Q: The target is the Toprim domain of recombination protein RecR from Azoarcus sp.

Target sequence: ATLCVVEMPADLAMIEQTQSYNGLYYVLMGRLSPLDGVGPRELGLERLIARATDGEVKEVILATNFTNEGEATAHTVATLLGARGVKVSRISRGVP

Starting minibinder: NLEAEIYAEYFKYRVKQFLRSDGFYDVELKSVTYRKDGNTVTIKLVYNDFTVTLTNDDGSVSATVTRPISPRLYRRFRNLARIL

The predicted pose of the binder on its target:
Amino acid sequence: ATLCVVEMPADLAMIEQTQSYNGLYYVLMGRLSPLDGVGPRELGLERLIARATDGEVKEVILATNFTNEGEATAHTVATLLGARGVKVSRISRGVP
Amino acid sequence: NLEAEIYAEYFKYRVKQFLRSDGFYDVELKSVTYRKDGNTVTIKLVYNDFTVTLTNDDGSVSATVTRPISPRLYRRFRNLARIL
């Protein structure tokens, strides 16, 4: 199965409207922003890692927003999951 | 620990984003460490021949550099502490 990581529920809704994705979702409910108090615990990154490594998930797609924080969040998660042998791809829902 | 690893990787990427338009030191950033002690956040940027320590103490920002740099670059590092 494929796991798509998004920042907010509205992002999930937008991807669903394309009717081109039929996999699982993980909604962060934000993005990494340590000075605003939004860190790994607030986003449930340990839970995300557990979900991505449960044997059912074969690939993770990082679909955080194309913003500075969204890209940094995606990079960080990709590094964590890659270190654990998870296949990770990055997409953006905007222009590069 | 995991949390420390996450913060280090996050800030390494953010620093490169912030400084990319300056063309300065982007490829030479060797390591980044993050420490939070109460309301004080300290980020240490290690480059080839100097180190920058950024501090955000409950909104009060400062930067310390181990060698002289231009006032413009100093202000960029100080402003970086404000957005991290």

A: All structures and binding effects here are computed by a model rather than measured.

Q: What happens with isoleucine in place of the binder's Tyr13?

A: The variant scores slightly below the starting design, which remains the parent. Isoleucine keeps tyrosine's contacts with target Ala72 and His75 but misses Glu71, so its shorter reach may be the cost. Binder Glu9 also loses its hydrogen bond to target His75, and binder Ile6 leaves target Thr76.

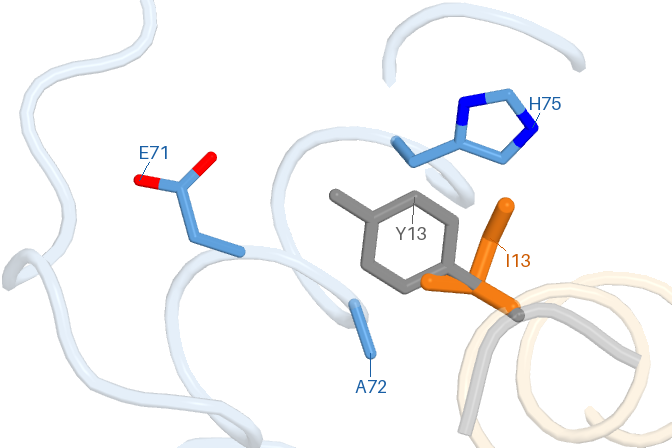
Isoleucine (orange) in place of binder Tyr13 (gray), with target Glu71, Ala72 and His75 in blue. Here and below, any dashes link polar atoms that lie close in one sampled model; the text follows the consensus of the predictions, so the two can differ.

Q: How about isoleucine in place of Leu2, phenylalanine in place of Tyr10 and tryptophan in place of Tyr34?

A: Predicted affinity is about the same, and the parent stays. Phenylalanine still lies against target Leu32, Pro34 and Ala72, but has no hydroxyl to bond with the Leu32 backbone, suggesting that bond is dispensable. Binder Ile2 reaches target Glu46 as well as Ile49, while the tryptophan, like the tyrosine before it, only grazes target Pro34.

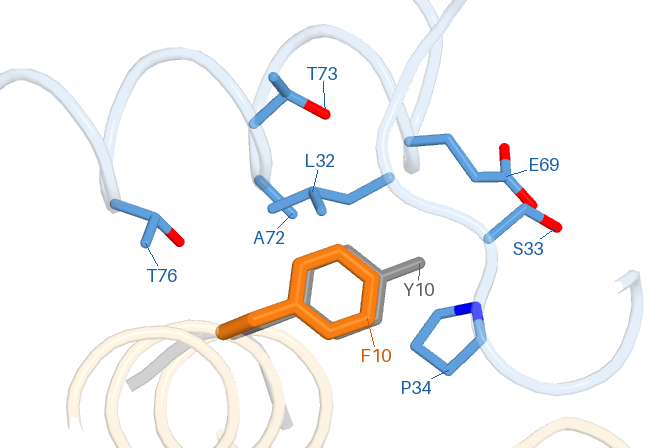
Phenylalanine in place of Tyr10, near target Leu32, Pro34 and Ala72.

Q: And tyrosine in place of Phe18?

A: The modelled interaction gets slightly stronger, making this the new parent. Neither ring at this first-helix position has a lasting contact with the target, so the contacts don't explain the gain.

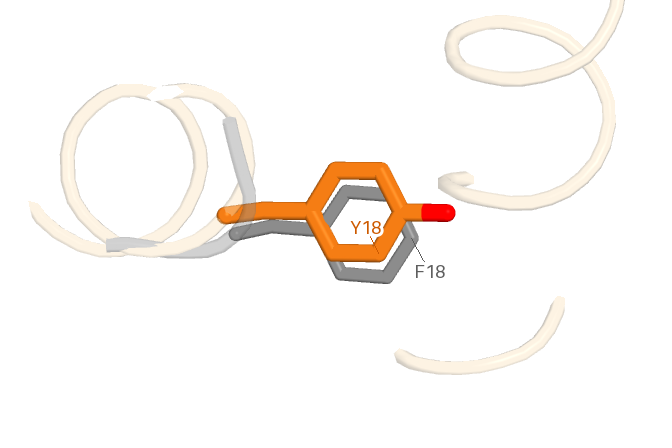
Tyrosine in place of Phe18, with no target residue close enough to draw.

Q: What does phenylalanine in place of Leu84 do?

A: It scores level with the parent and is not kept. At the binder's C-terminus, leucine hardly reaches target Leu35, whereas phenylalanine rests against it and their backbones form a hydrogen bond. Binder Ile6 meanwhile loses target Leu32. New contacts need not add up to a better prediction.

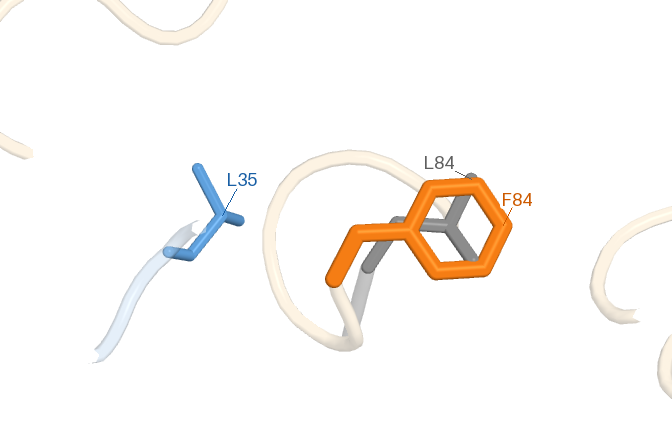
Phenylalanine in place of Leu84, beside target Leu35.

Q: What about glutamine in place of Arg20, threonine in place of Val41 and lysine in place of Thr64?

A: The modelled interaction is essentially unchanged, so the parent stands. Binder positions 20 and 64 have no consistent target contact before or after. On the second strand, threonine meets target Leu35 as the similarly shaped valine does. Binder Tyr34 gains a hydrogen bond to the backbone of target Pro34, without evident benefit.

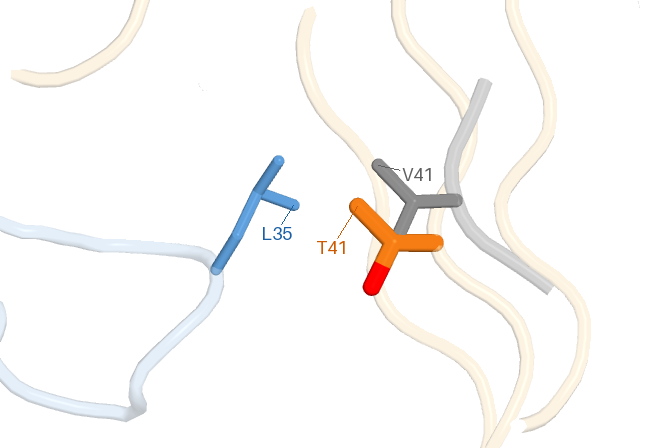
Threonine in place of Val41, beside target Leu35.

Q: What comes of methionine in place of Arg14, isoleucine in place of Phe24 and valine in place of Ile83?

A: This variant is expected to be a far stronger binder, and all three edits carry forward. The binder shifts on the target. Its Arg14 contacts target Ala72, whereas Met14 lies against Pro34, a reasonable partner for a nonpolar chain. On the second helix, Val83 settles against the target's Gly37, Val38 and Gly39 loop, where Ile83 has no stable contact. Binder loop position 24 stays out of the interface.

Binder Glu5 also gains a salt bridge to target Arg84, though binder Glu3 comes near the like-charged target Glu46. The new placement may account for the gain, but no single edit can take the credit.

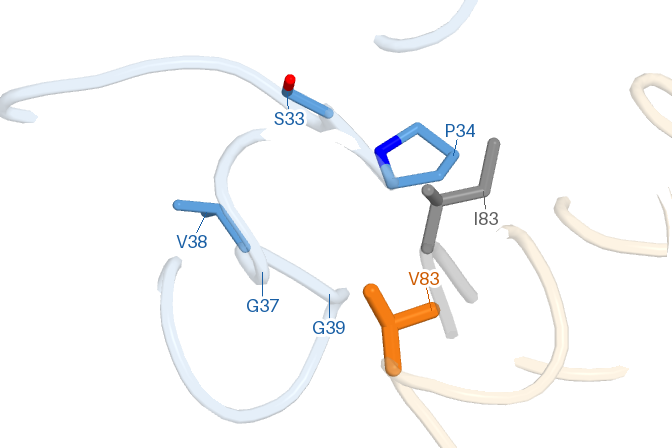
Valine in place of Ile83, with the old binder laid onto the new pose, near target Gly37, Val38 and Gly39.

Q: How does valine in place of Glu9 fare?

A: Predicted affinity increases, and this becomes the parent. The first-helix glutamate touches target Thr79 and Leu80. Valine keeps both and adds Thr76. A compact nonpolar side chain probably suits this patch of leucine and threonine methyl groups better than a carboxylate, which is costly to take out of water.

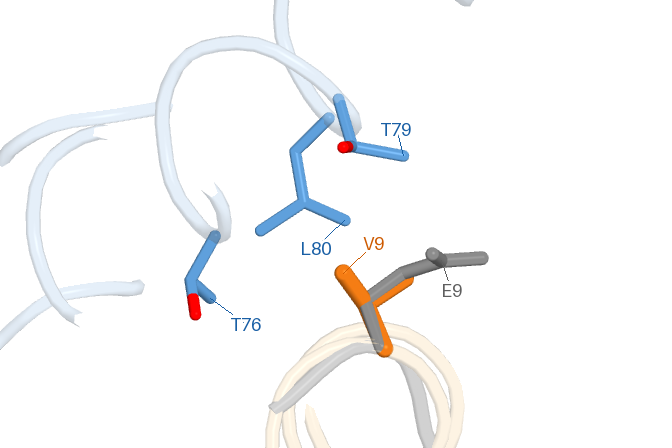
Valine in place of Glu9, with target Thr76, Thr79 and Leu80.

Q: And aspartate in place of Tyr7, phenylalanine in place of Tyr34 and threonine in place of Ser62?

A: The modelled interaction gets weaker, so the edits are dropped. Binder Tyr7 lies against target Pro40 and Arg41, hydrogen bonding to the arginine's side chain and backbone. Aspartate trades all that for a salt bridge to Arg41. Phenylalanine loses binder Tyr34's hydrogen bond to the same arginine, and position 62 is outside the interface. Charge pairing seems a poor substitute for the tyrosines, though their shares cannot be separated.

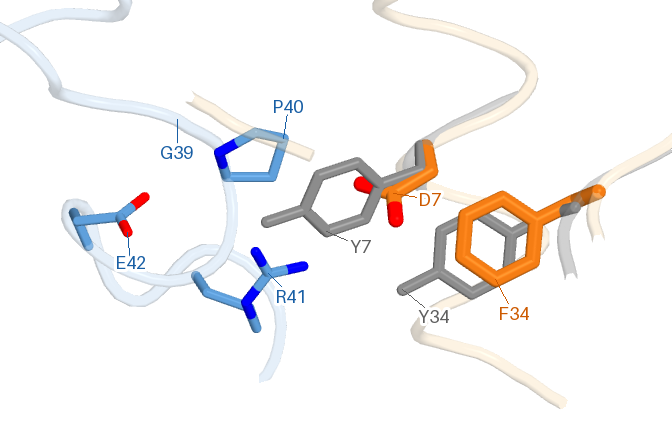
Aspartate in place of Tyr7 and phenylalanine in place of Tyr34, near target Pro40 and Arg41.

Q: What about threonine in place of Val83?

A: It scores about even with the parent, which stays. Threonine is close to valine in shape and covers the same target Gly37, Val38 and Gly39, so a hydroxyl appears acceptable here. The backbone of binder Leu84 loses its hydrogen bond to target Arg41.

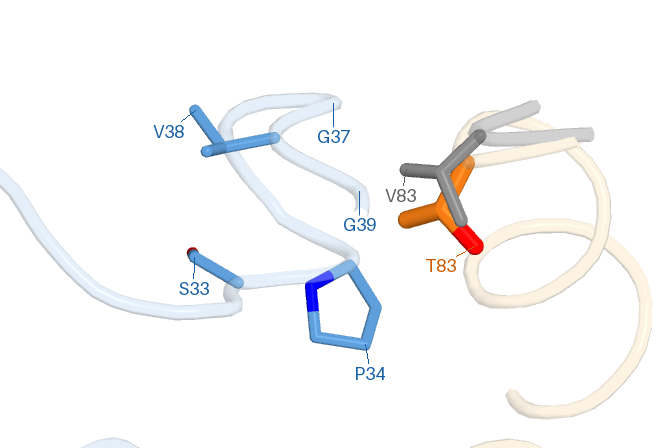
Threonine in place of Val83, beside target Gly37, Val38 and Gly39.

Q: And alanine in place of Ser21?

A: Predicted affinity holds steady, and serine is retained. Neither side chain engages the target from this part of the first helix. The bond from binder Leu84 to target Arg41 disappears again, which suggests it contributes little.

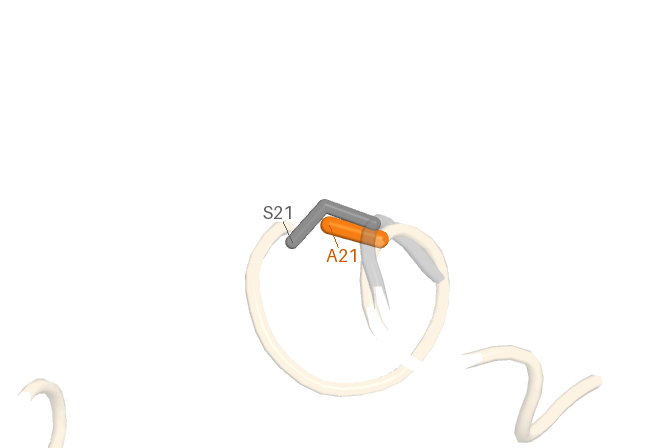
Alanine in place of Ser21, with no target residue close enough to draw.

Q: What happens with arginine in place of Glu3, serine in place of Arg82 and leucine in place of Val83?

A: The variant is expected to bind about as well as the parent and is set aside. Binder Glu3 has a salt bridge to target Arg41 but sits near target Glu46. Arginine instead brings like charge near Arg41 and bonds to Glu46 through its backbone. Serine gives up Arg82's faint contact with target Pro34 and Leu35, while leucine adds Pro34 to valine's loop contacts. Binder Tyr7 loses its hold on Arg41, so gains and losses may cancel.

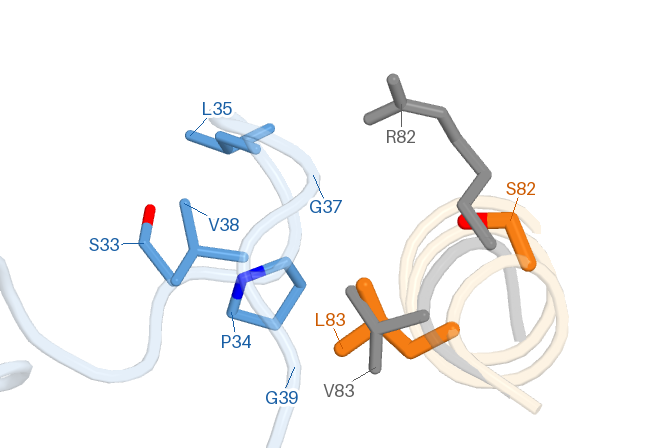
Leucine in place of Val83 and serine in place of Arg82, near target Pro34, Leu35 and Gly37 to Gly39.

Q: How about histidine in place of Tyr74?

A: There is no real change by the score, and the parent stands. Neither ring on the second helix makes a persistent target contact, which fits that result.

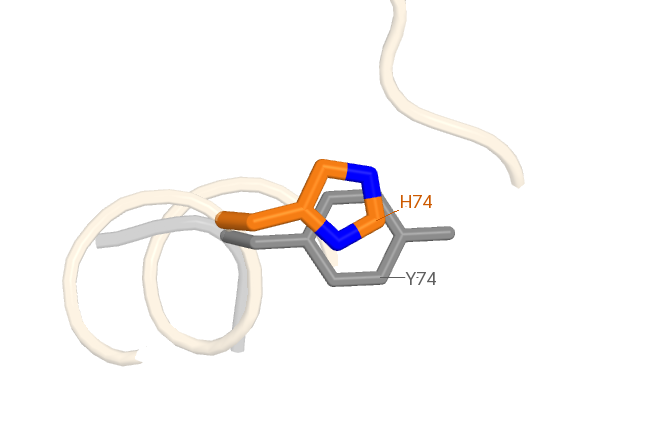
Histidine in place of Tyr74, with no target residue close enough to draw.

Q: And valine in place of Tyr10?

A: Predicted affinity decreases sharply, so tyrosine stays. Valine still touches target Leu32 and Pro40 and even adds Thr76. Elsewhere, however, binder Glu3 loses its salt bridge to target Arg41, and binder Tyr7 no longer rests against that arginine or bonds to its backbone. The large ring may seat the helix so these interactions can form. That fits the tolerance of phenylalanine, although that variant has other edits and the earlier placement.

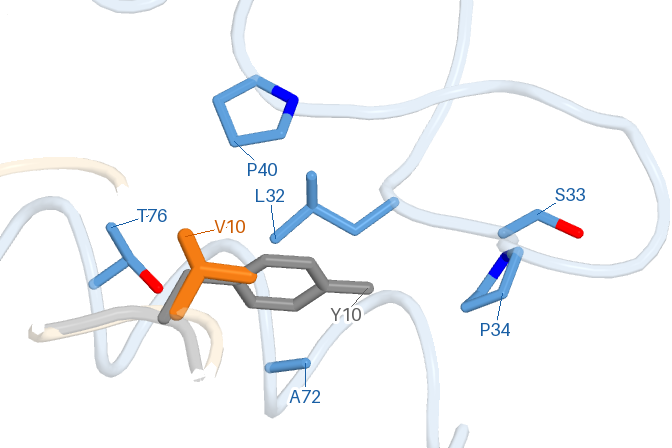
Valine in place of Tyr10, near target Leu32, Pro40 and Thr76.

Q: What does leucine in place of Asn79 do?

A: The modelled interaction stays about as strong, and the edit is not adopted. From the second helix, asparagine only brushes target Pro34 and Leu35, while leucine sits against both. The nonpolar match looks sensible, and the contacts don't explain why it brings no gain.

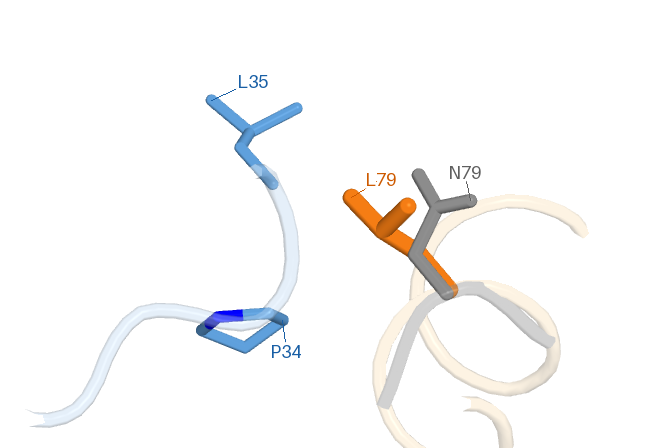
Leucine in place of Asn79, with target Pro34 and Leu35.

Q: What about valine in place of Arg82?

A: It scores alongside the parent, which is retained. Arginine skims target Pro34 and Leu35, and valine skims Gly37. The position seems too peripheral for its charge or size to matter much.

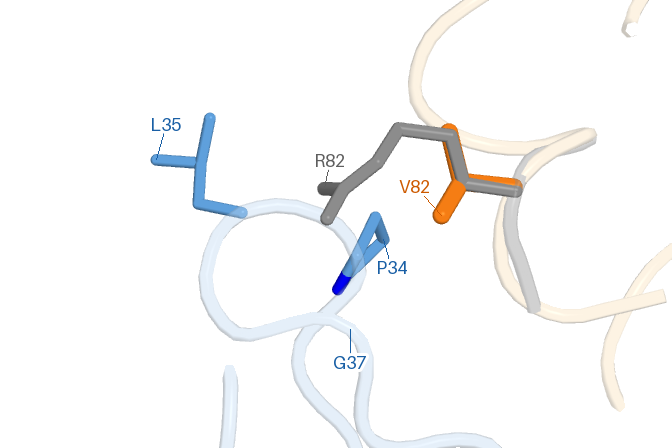
Valine in place of Arg82, with target Pro34, Leu35 and Gly37.

Q: And serine in place of Glu5, tryptophan in place of Tyr13 and phenylalanine in place of Tyr18?

A: Predicted affinity hardly moves, so none is carried forward. Serine loses the salt bridge to target Arg84 and most of the contact with target Leu80. Tryptophan covers target Ala72 and His75 as tyrosine does, and phenylalanine gives up a marginal touch on target Pro34. The salt bridge appears expendable, unless another edit compensates.

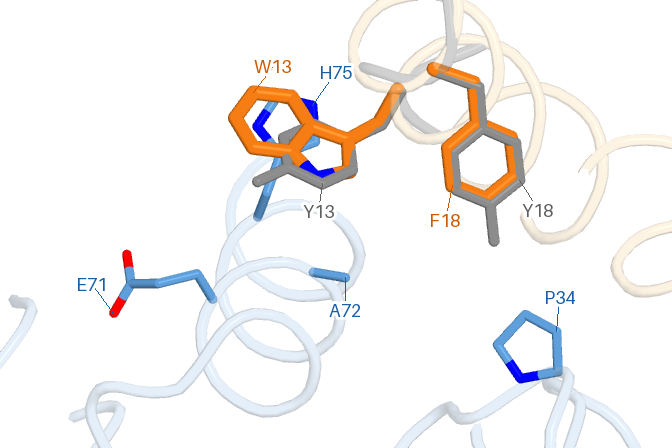
Tryptophan in place of Tyr13 and phenylalanine in place of Tyr18, with target Pro34, Glu71, Ala72 and His75.

Q: How does glutamine in place of Val83 fare?

A: It is equivalent by the score, and valine stays. Glutamine keeps the contacts with target Gly37 to Gly39, reaches Ser33 and Pro34, and hydrogen bonds to the backbones of Ser33 and Val38. Binder Met14 loses target Pro34, however, and that or the cost of burying an amide may offset the new bonds.

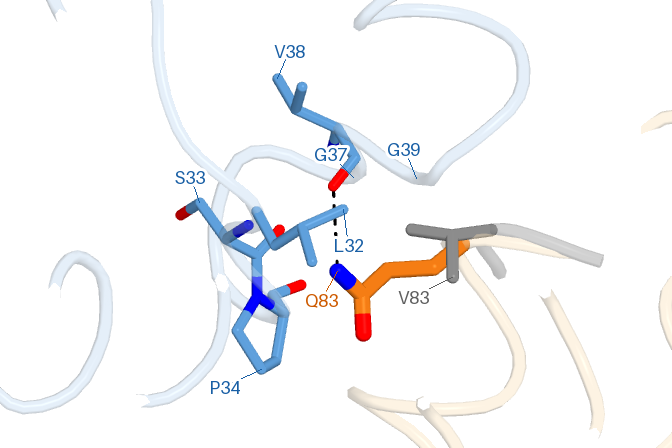
Glutamine in place of Val83, near target Ser33, Pro34 and Gly37 to Gly39.

Q: Which design is best overall?

A: The current parent, which scores far above the start and has a confidently predicted interface. It carries valine in place of Glu9, methionine in place of Arg14, tyrosine in place of Phe18, isoleucine in place of Phe24 and valine in place of Ile83.

Final sequence: NLEAEIYAVYFKYMVKQYLRSDGIYDVELKSVTYRKDGNTVTIKLVYNDFTVTLTNDDGSVSATVTRPISPRLYRRFRNLARVL

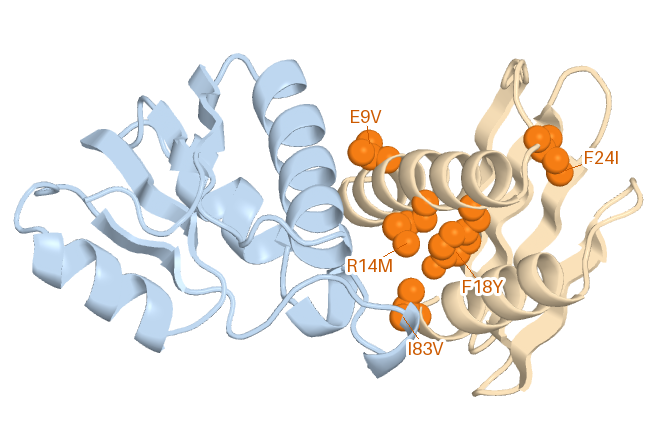
The final complex, with the target pale blue, the binder pale orange and side chains that differ from the start as orange spheres.

Q: What does this target want from a binder?

A: The predictions favor a first helix with a largely nonpolar, aromatic face. Binder Leu2 meets target Ile49, and binder Ile6 meets target Pro40, Leu45 and Leu80. Position 9 does better with valine than glutamate against target Thr76, Thr79 and Leu80. Aromatic rings appear preferred at position 10, against target Leu32 and Pro40, and more mildly at 13, against target Ala72 and His75. Binder Tyr7 and Tyr34 supply hydrogen bonds to target Arg41.

The favored placement also puts binder Met14 on target Pro34 and position 83 on the target's Gly37 to Gly39 loop, where valine, threonine and glutamine score alike. The predictions argue against small branched side chains at 10 and, less strongly, 13, and against giving up Tyr7 and Tyr34 together. Extra nonpolar contact with target Leu35 brings no predicted benefit.